The target is the mannose-specific IIB component of the Lactobacillus PTS system.

Target sequence: MKILLTSHGHLAQGIASGFEFIAGKSDHIMTLELDERGIGSYRNRLQELLDGETESVLILADLKGGTPYNESFKYYLTHTEKTRVVSGLNLPMLLELVPPII

Starting nanobody, numbered sequentially along the chain: QVQLQESGGGLVQAGGSLRLSCAASRSDFIIIIVNWYRQPPGMQRELVATIIGPTDTSYADSVKGRFTISRDRARNTVYLQMNSLKPEDTGVYYCNALLLNRLTFELQDYWGQGTQVTVSS

Predicted structure:
Amino acid sequence: MKILLTSHGHLAQGIASGFEFIAGKSDHIMTLELDERGIGSYRNRLQELLDGETESVLILADLKGGTPYNESFKYYLTHTEKTRVVSGLNLPMLLELVPPII
Amino acid sequence: QVQLQESGGGLVQAGGSLRLSCAASRSDFIIIIVNWYRQPPGMQRELVATIIGPTDTSYADSVKGRFTISRDRARNTVYLQMNSLKPEDTGVYYCNALLLNRLTFELQDYWGQGTQVTVSS
Repeated sequence: MKILLTSHGHLAQGIASGFEFIAGKSDHIMTLELDERGIGSYRNRLQELLDGETESVLILADLKGGTPYNESFKYYLTHTEKTRVVSGLNLPMLLELVPPII
Repeated sequence: QVQLQESGGGLVQAGGSLRLSCAASRSDFIIIIVNWYRQPPGMQRELVATIIGPTDTSYADSVKGRFTISRDRARNTVYLQMNSLKPEDTGVYYCNALLLNRLTFELQDYWGQGTQVTVSS
């Protein structure tokens, strides 16, 4: 399984960086950030990332009702066997979910 | 193997309260999403409440303001607090949960066996 961290701005990368500092780098973690390129760019990058992934993906979005959550949920509605979406992305959540690297 | 275990059902007078629990039987399984369903006598199963993520909750209109879904991360348990119970709330209550297996790093949906709730008038 893969975990996709997705957010407005650099929050997803910040949480991934905090995870790596505490627990080490993980091959399970991906990030996607909404930036100044806007919703259309985000949607295309999300679709390309998820369509290219052969494993199931747990998507952790920063804010329910925001663009990362809403676009991820739209993808989920047509890929219910492949994806699940959760809001409220935070570092304790990620530390609980991801196996430690030895 | 992991199982979802519901508890807290029983017989209660109208206007009374019950608290249902849904727990994974193994600590290496993390609860991600929980749905509570109920099946009234002779009827189809219906969604009652959902908890997604840390604080995201939703409810069927028939239970809003009376039922509260909550999560205890330390106990890996989800609760359904049912207040102001009505005879119409009678049925078998099921938890359905998305679990993460931390040993295999896989997600799977599970159903509990159900717990009977009976509200007498």

Both the structures and the effects on binding are computational predictions that have not been measured experimentally.

The first design, I30T+F105Y, ranked far lower than the starting nanobody. The binder's Ile30, in CDR1, had rested against target Glu96, while Phe105, in CDR3, sat among target Met1, Ile3, His28 and Pro99. Both mutations put hydroxyls on nonpolar positions, which can make burial costly, but the variant could not be placed reliably on the target.

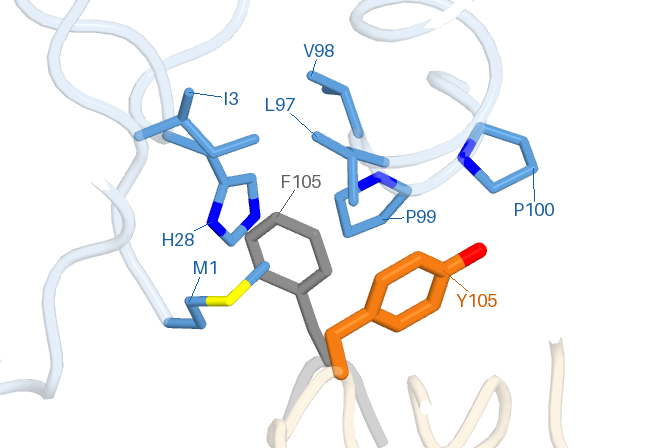
F105Y near target Met1, Ile3, His28 and Pro99, with the old side chain in gray, the new one in orange and target residues in blue. Here and below, any dashes link polar atoms that lie close in one sampled model; the text follows the consensus of the predictions, so the two can differ.

With R102T+D109Y, both in CDR3, predicted affinity decreased sharply. Binder Arg102 had hydrogen-bonded to the backbone of target Glu96, and Asp109 had formed a salt bridge with target Arg84. No dependable binding mode emerged, perhaps because threonine lacks arginine's reach and tyrosine lacks aspartate's charge.

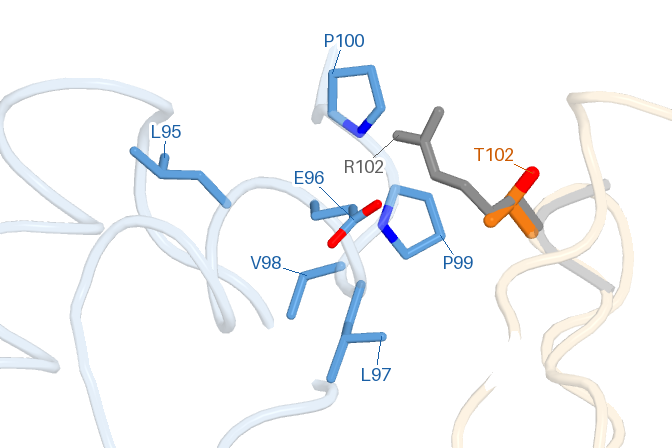
R102T overlaid on the starting pose, near target Glu96, Leu97 and Val98.

F105I+D109T came out far behind in the prediction. It removed both the aromatic ring beside target Met1 and Pro99 and the charge facing target Arg84. Either loss could have mattered, and the modeled complex was too uncertain to show new contacts.

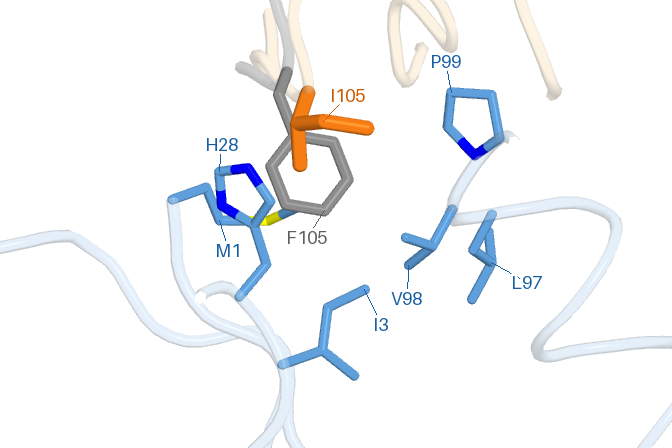
F105I with target Met1, Ile3, His28 and Pro99.

In CDR2, I52E+D56Y increased predicted affinity and became the running best. Binder Ile52 had simply leaned on target Val86. Glu52 kept that contact and added a salt bridge to target Lys64 and hydrogen bonds to the backbone and side chain of target Ser87, so an acid seemed well suited to this polar spot. Tyr56 lay against Lys64, as Asp56 had. Binder Ile32 and Pro54 also gained contacts with target Val86 and Gly88, respectively.

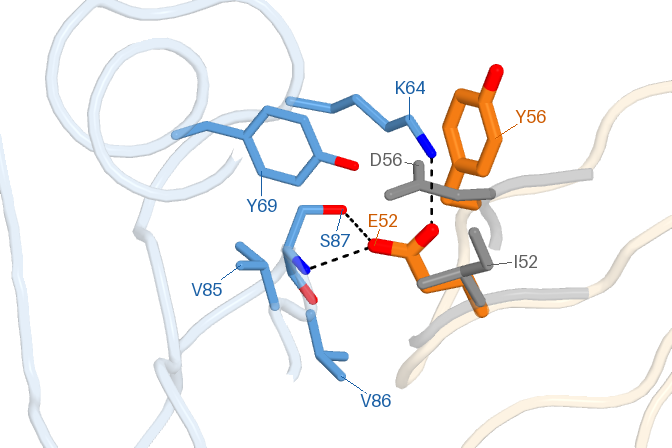
I52E+D56Y with target Lys64, Val86 and Ser87.

E52T+Y56D ranked far lower than the new running best. Binder Asp56 made a salt bridge to target Lys64 and a hydrogen bond to Ser87, but the short Thr52 only grazed target Val86 and Ser87. Binder Ile32, Ile33 and Leu107 lost hydrophobic contacts too. Supplying the acid from position 56 apparently could not replace the earlier arrangement.

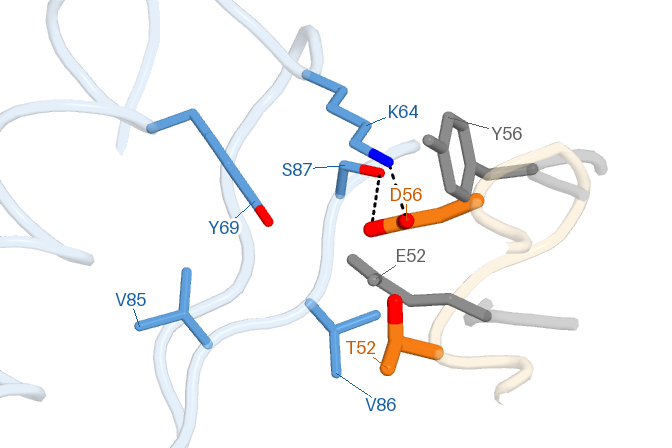
E52T+Y56D beside target Lys64, Val86 and Ser87.

Predicted affinity was much lower for I30L+Y56I. Binder Ile30 had touched target Glu96 and Leu97, and Tyr56 had lain against target Lys64. The replacements are hydrophobic but differently shaped, so fit may have suffered, though there was no trustworthy complex to inspect.

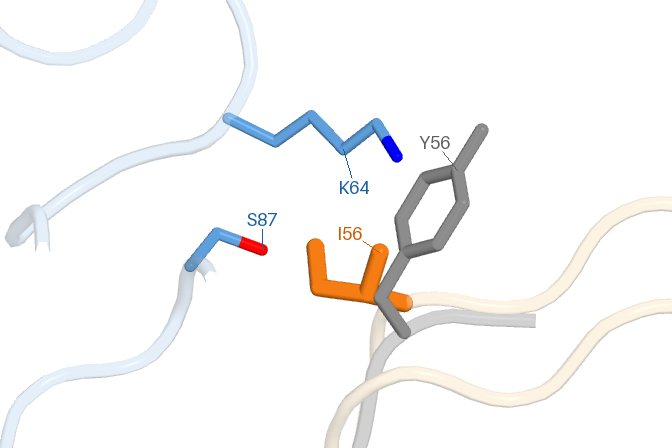
Y56I overlaid on the running best's pose, near target Lys64 and Ser87.

E52Y+G53Y put neighboring tyrosines in CDR2 and fell far behind in the prediction. Binder Tyr53 reached target Met93, Glu96 and Leu97 and hydrogen-bonded to Glu96, much more than glycine had done. Tyr52, however, held no stable contact. The new interactions probably did not make up for losing those of Glu52 with target Lys64, Val86 and Ser87.

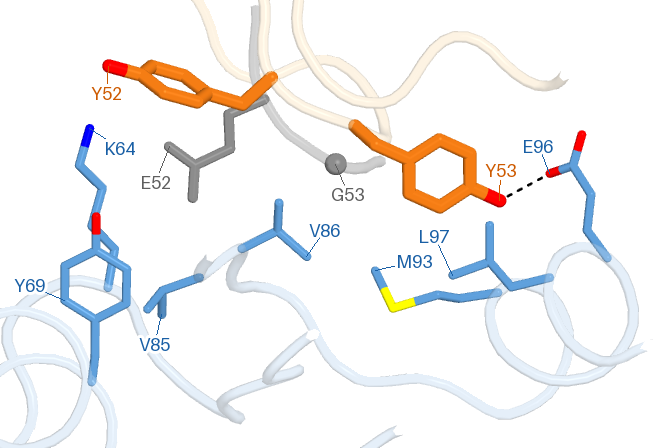
E52Y+G53Y with target Lys64, Val86, Met93, Glu96 and Leu97.

The single mutation G53V ranked higher and was carried forward. Like glycine, binder Val53 only brushed target Val86, Ser87 and Met93, so its own contacts do not explain the gain. Elsewhere, the binder's framework Arg73 settled against target Glu96, and Phe105 gained a backbone-to-backbone hydrogen bond with target Met1. Meanwhile, binder Glu52 lost its hydrogen bonds to Ser87, and Ile32 its contact with Val86. Valine may have shifted how the nanobody sat.

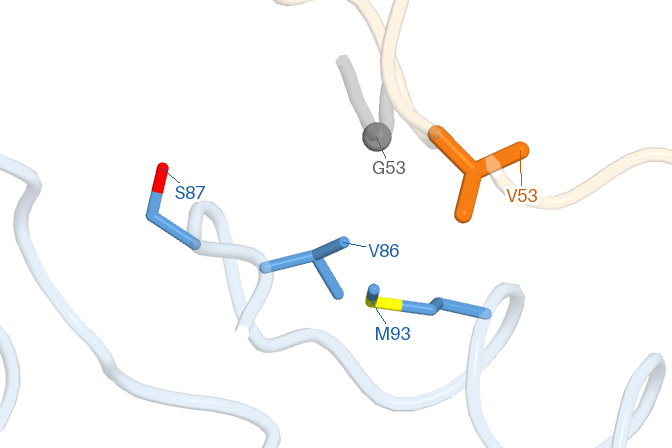
G53V with target Val86, Ser87 and Met93.

L100Y+D109Y, in CDR3, greatly decreased predicted affinity. Binder Leu100 had nestled against the hydrophobic Met1 and Leu97 of the target, where tyrosine may be too bulky, and Tyr109 could not replace the salt bridge to target Arg84. The variant's placement remained uncertain.

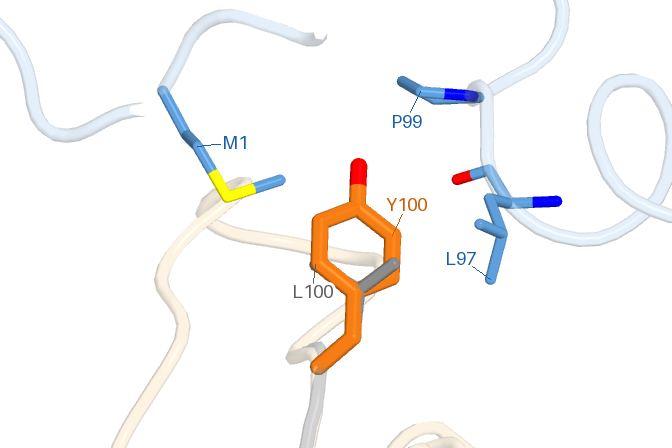
L100Y overlaid on the running best's pose, near target Met1, Leu97 and Pro99.

The design with I32Y+F105W ranked far below the running best. Binder Ile32, in CDR1, had skimmed target Leu58, Val86 and Leu97, while Phe105 was surrounded by target Met1, Ile3, His28, Val98 and Pro99. Enlarging both could have crowded the interface, but without a reliable structure that is a guess.

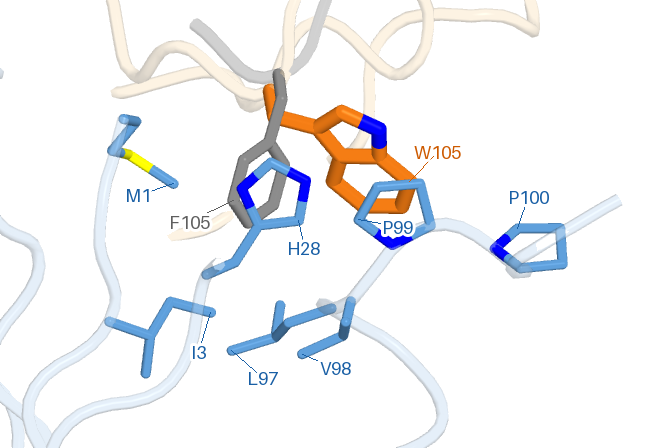
F105W overlaid on the running best's pose, among target Met1, Ile3, His28 and Pro99.

For Y56F+D109Q, predicted affinity was far lower. Binder Phe56 stayed against target Lys64, but neutral Gln109 lost the salt bridge to target Arg84 and found no lasting partner. Binder Arg73 also lost its packing against target Glu96. The missing charge looked the likelier cause.

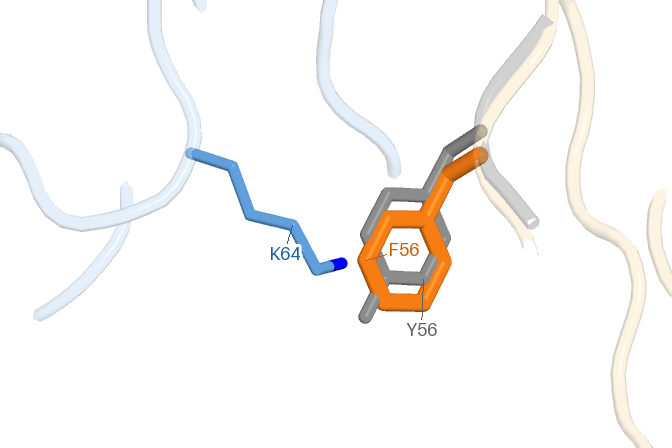
Y56F beside target Lys64.

L100A+F105L shrank two CDR3 side chains, and predicted affinity decreased steeply. Binder Ala100 still met target Met1 but no longer reached Leu97. Leu105 kept its backbone hydrogen bond and its contacts with target Met1 and His28, but let go of Ile3, Val98 and Pro99. This patch seemed to need enough bulk as well as hydrophobicity.

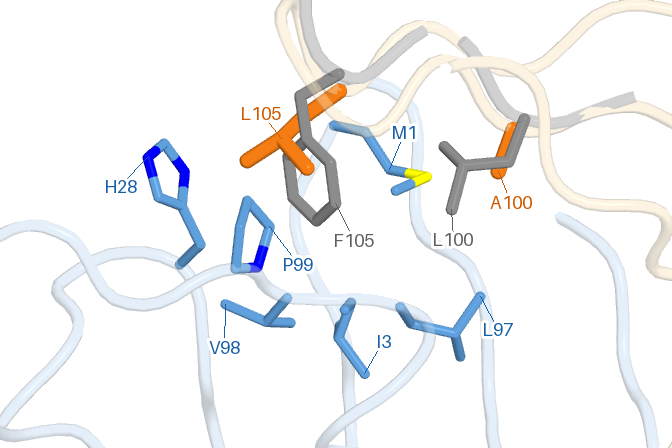
L100A+F105L with target Met1, Ile3, His28, Leu97 and Pro99.

L98W+F105V came out far behind in the prediction. In CDR3, binder Leu98 had rested on target Arg84. Tryptophan may have crowded that spot, and valine is probably too small to span target Met1, Ile3 and Pro99 as phenylalanine did. No convincing complex was available to check either idea.

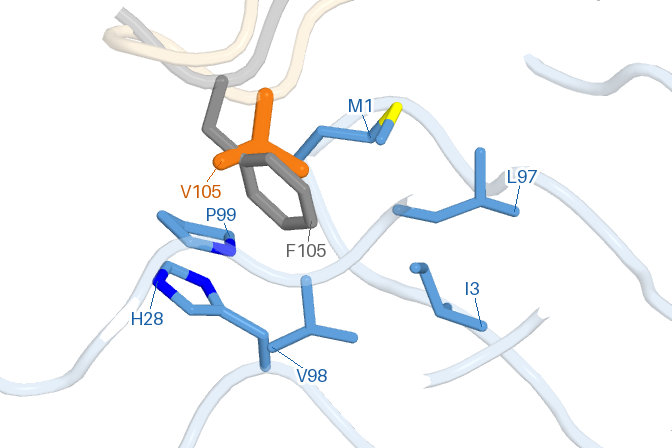
F105V overlaid on the running best's pose, near target Met1, Ile3, His28 and Pro99.

Pairing CDR1 and CDR3 mutations as I33R+L98W gave much lower predicted affinity. Binder Ile33 had contacted target Val86, an unpromising neighbor for a charged arginine, and tryptophan again replaced the leucine beside target Arg84. The binding geometry was unresolved, leaving each mutation's share unknown.

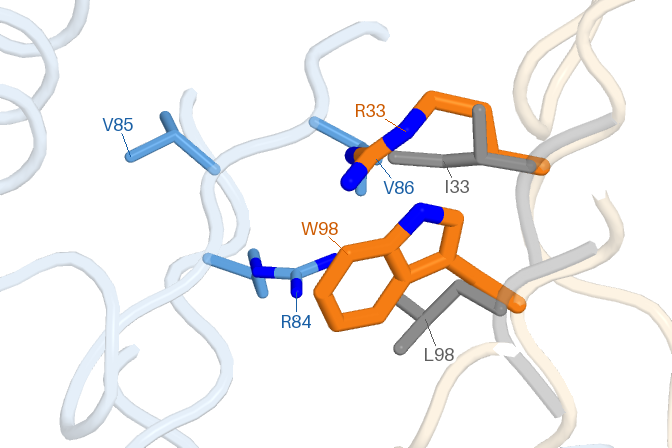
I33R+L98W overlaid on the running best's pose, near target Arg84, Val85 and Val86.

V34L+P54G came out ahead in the prediction and became the running best. Binder position 34, in CDR1, had no consistent target contact before or after. In CDR2, Pro54 had pressed against target Gly88 and Met93, which Gly54 scarcely reached. The benefit may have been indirect, through loop adjustment: binder Ile32 now engaged target Leu58 and Leu97, and Glu52 regained its hydrogen bond to the backbone of target Ser87. Binder Phe105, though, lost its hydrogen bond to target Met1 and its contact with Val98.

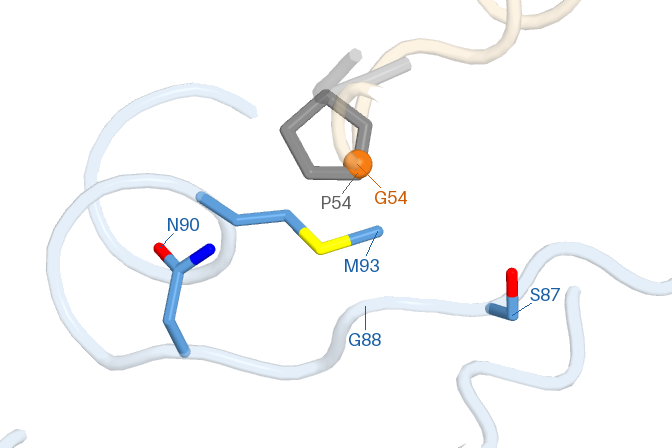
P54G with target Ser87, Gly88 and Met93.

Y56F alone left predicted affinity essentially unchanged, and the running best kept its tyrosine. Either ring lay against target Lys64, suggesting that the hydroxyl added little. This also pointed to D109Q as the main liability in Y56F+D109Q, although the background differed.

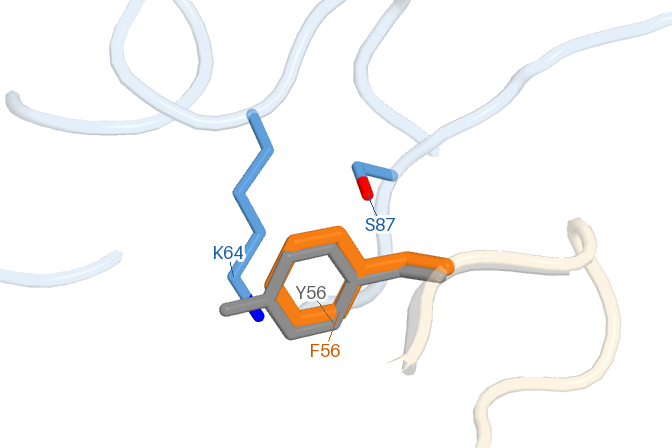
Y56F with target Lys64 and Ser87.

With G54N, predicted affinity decreased. Binder Asn54 fitted more closely than glycine against target Ser87, Gly88 and Met93, and hydrogen-bonded to the backbone and side chain of Ser87. But binder Glu52 lost a hydrogen bond to that serine, and Arg73 and Leu107 lost packing against target Glu96 and Arg84, respectively. Asparagine may have competed with interactions already in place.

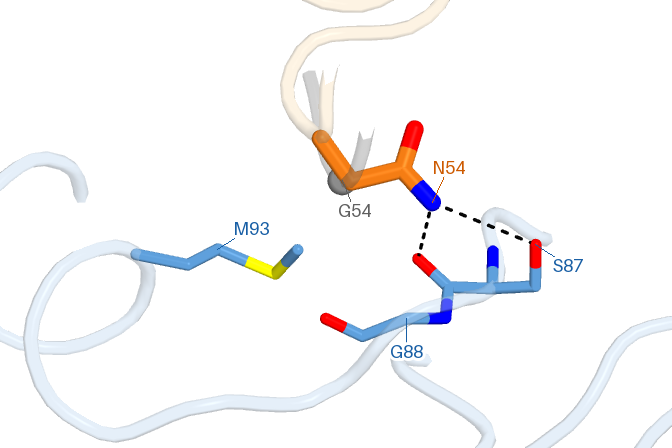
G54N beside target Ser87, Gly88 and Met93.

The best design overall carried V34L+I52E+G53V+P54G+D56Y. It ranked far higher than the starting nanobody, and its interface was modeled with confidence.

Its sequence: QVQLQESGGGLVQAGGSLRLSCAASRSDFIIIILNWYRQPPGMQRELVATIEVGTYTSYADSVKGRFTISRDRARNTVYLQMNSLKPEDTGVYYCNALLLNRLTFELQDYWGQGTQVTVSS

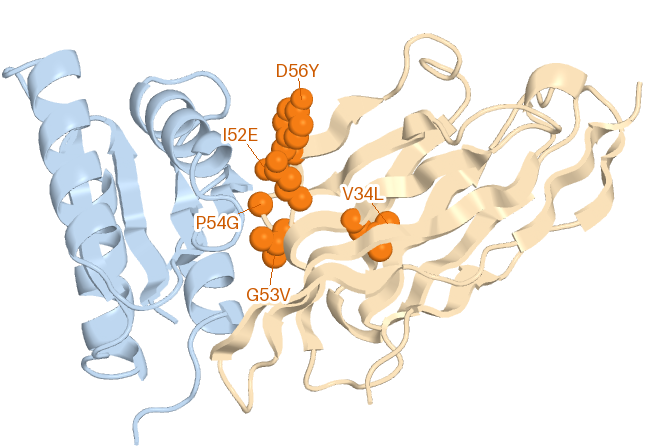
The whole final complex, with the target in pale blue, the binder in pale orange and side chains that differ from the start as orange spheres.

Against this target, the predictions favored a hydrophobic CDR3 supported by well-placed charges. That meant binder Phe105 among target Met1, Ile3, His28 and Pro99, Leu100 against target Met1 and Leu97, and Leu98, Leu107 and the acidic Asp109 around target Arg84. The binder's Ile30, Ile32 and Ile33 covered target Leu58, Val86 and Leu97. Its framework Arg71 and Arg73 paired with target Glu96, while Arg102 reached the nearby backbone. In CDR2, the predictions favored glutamate at 52 facing target Lys64 and Ser87, valine at 53, glycine over asparagine at 54, and an aromatic ring at 56.

They disfavored designs that removed the acid at binder position 52 or 109, replaced Phe105, or put bulky aromatics at 32, 98 or 100. Those mutations always came in pairs, so their individual costs remain inferences. Extra contacts at one position were also a poor guide to predicted affinity when established ones were lost elsewhere.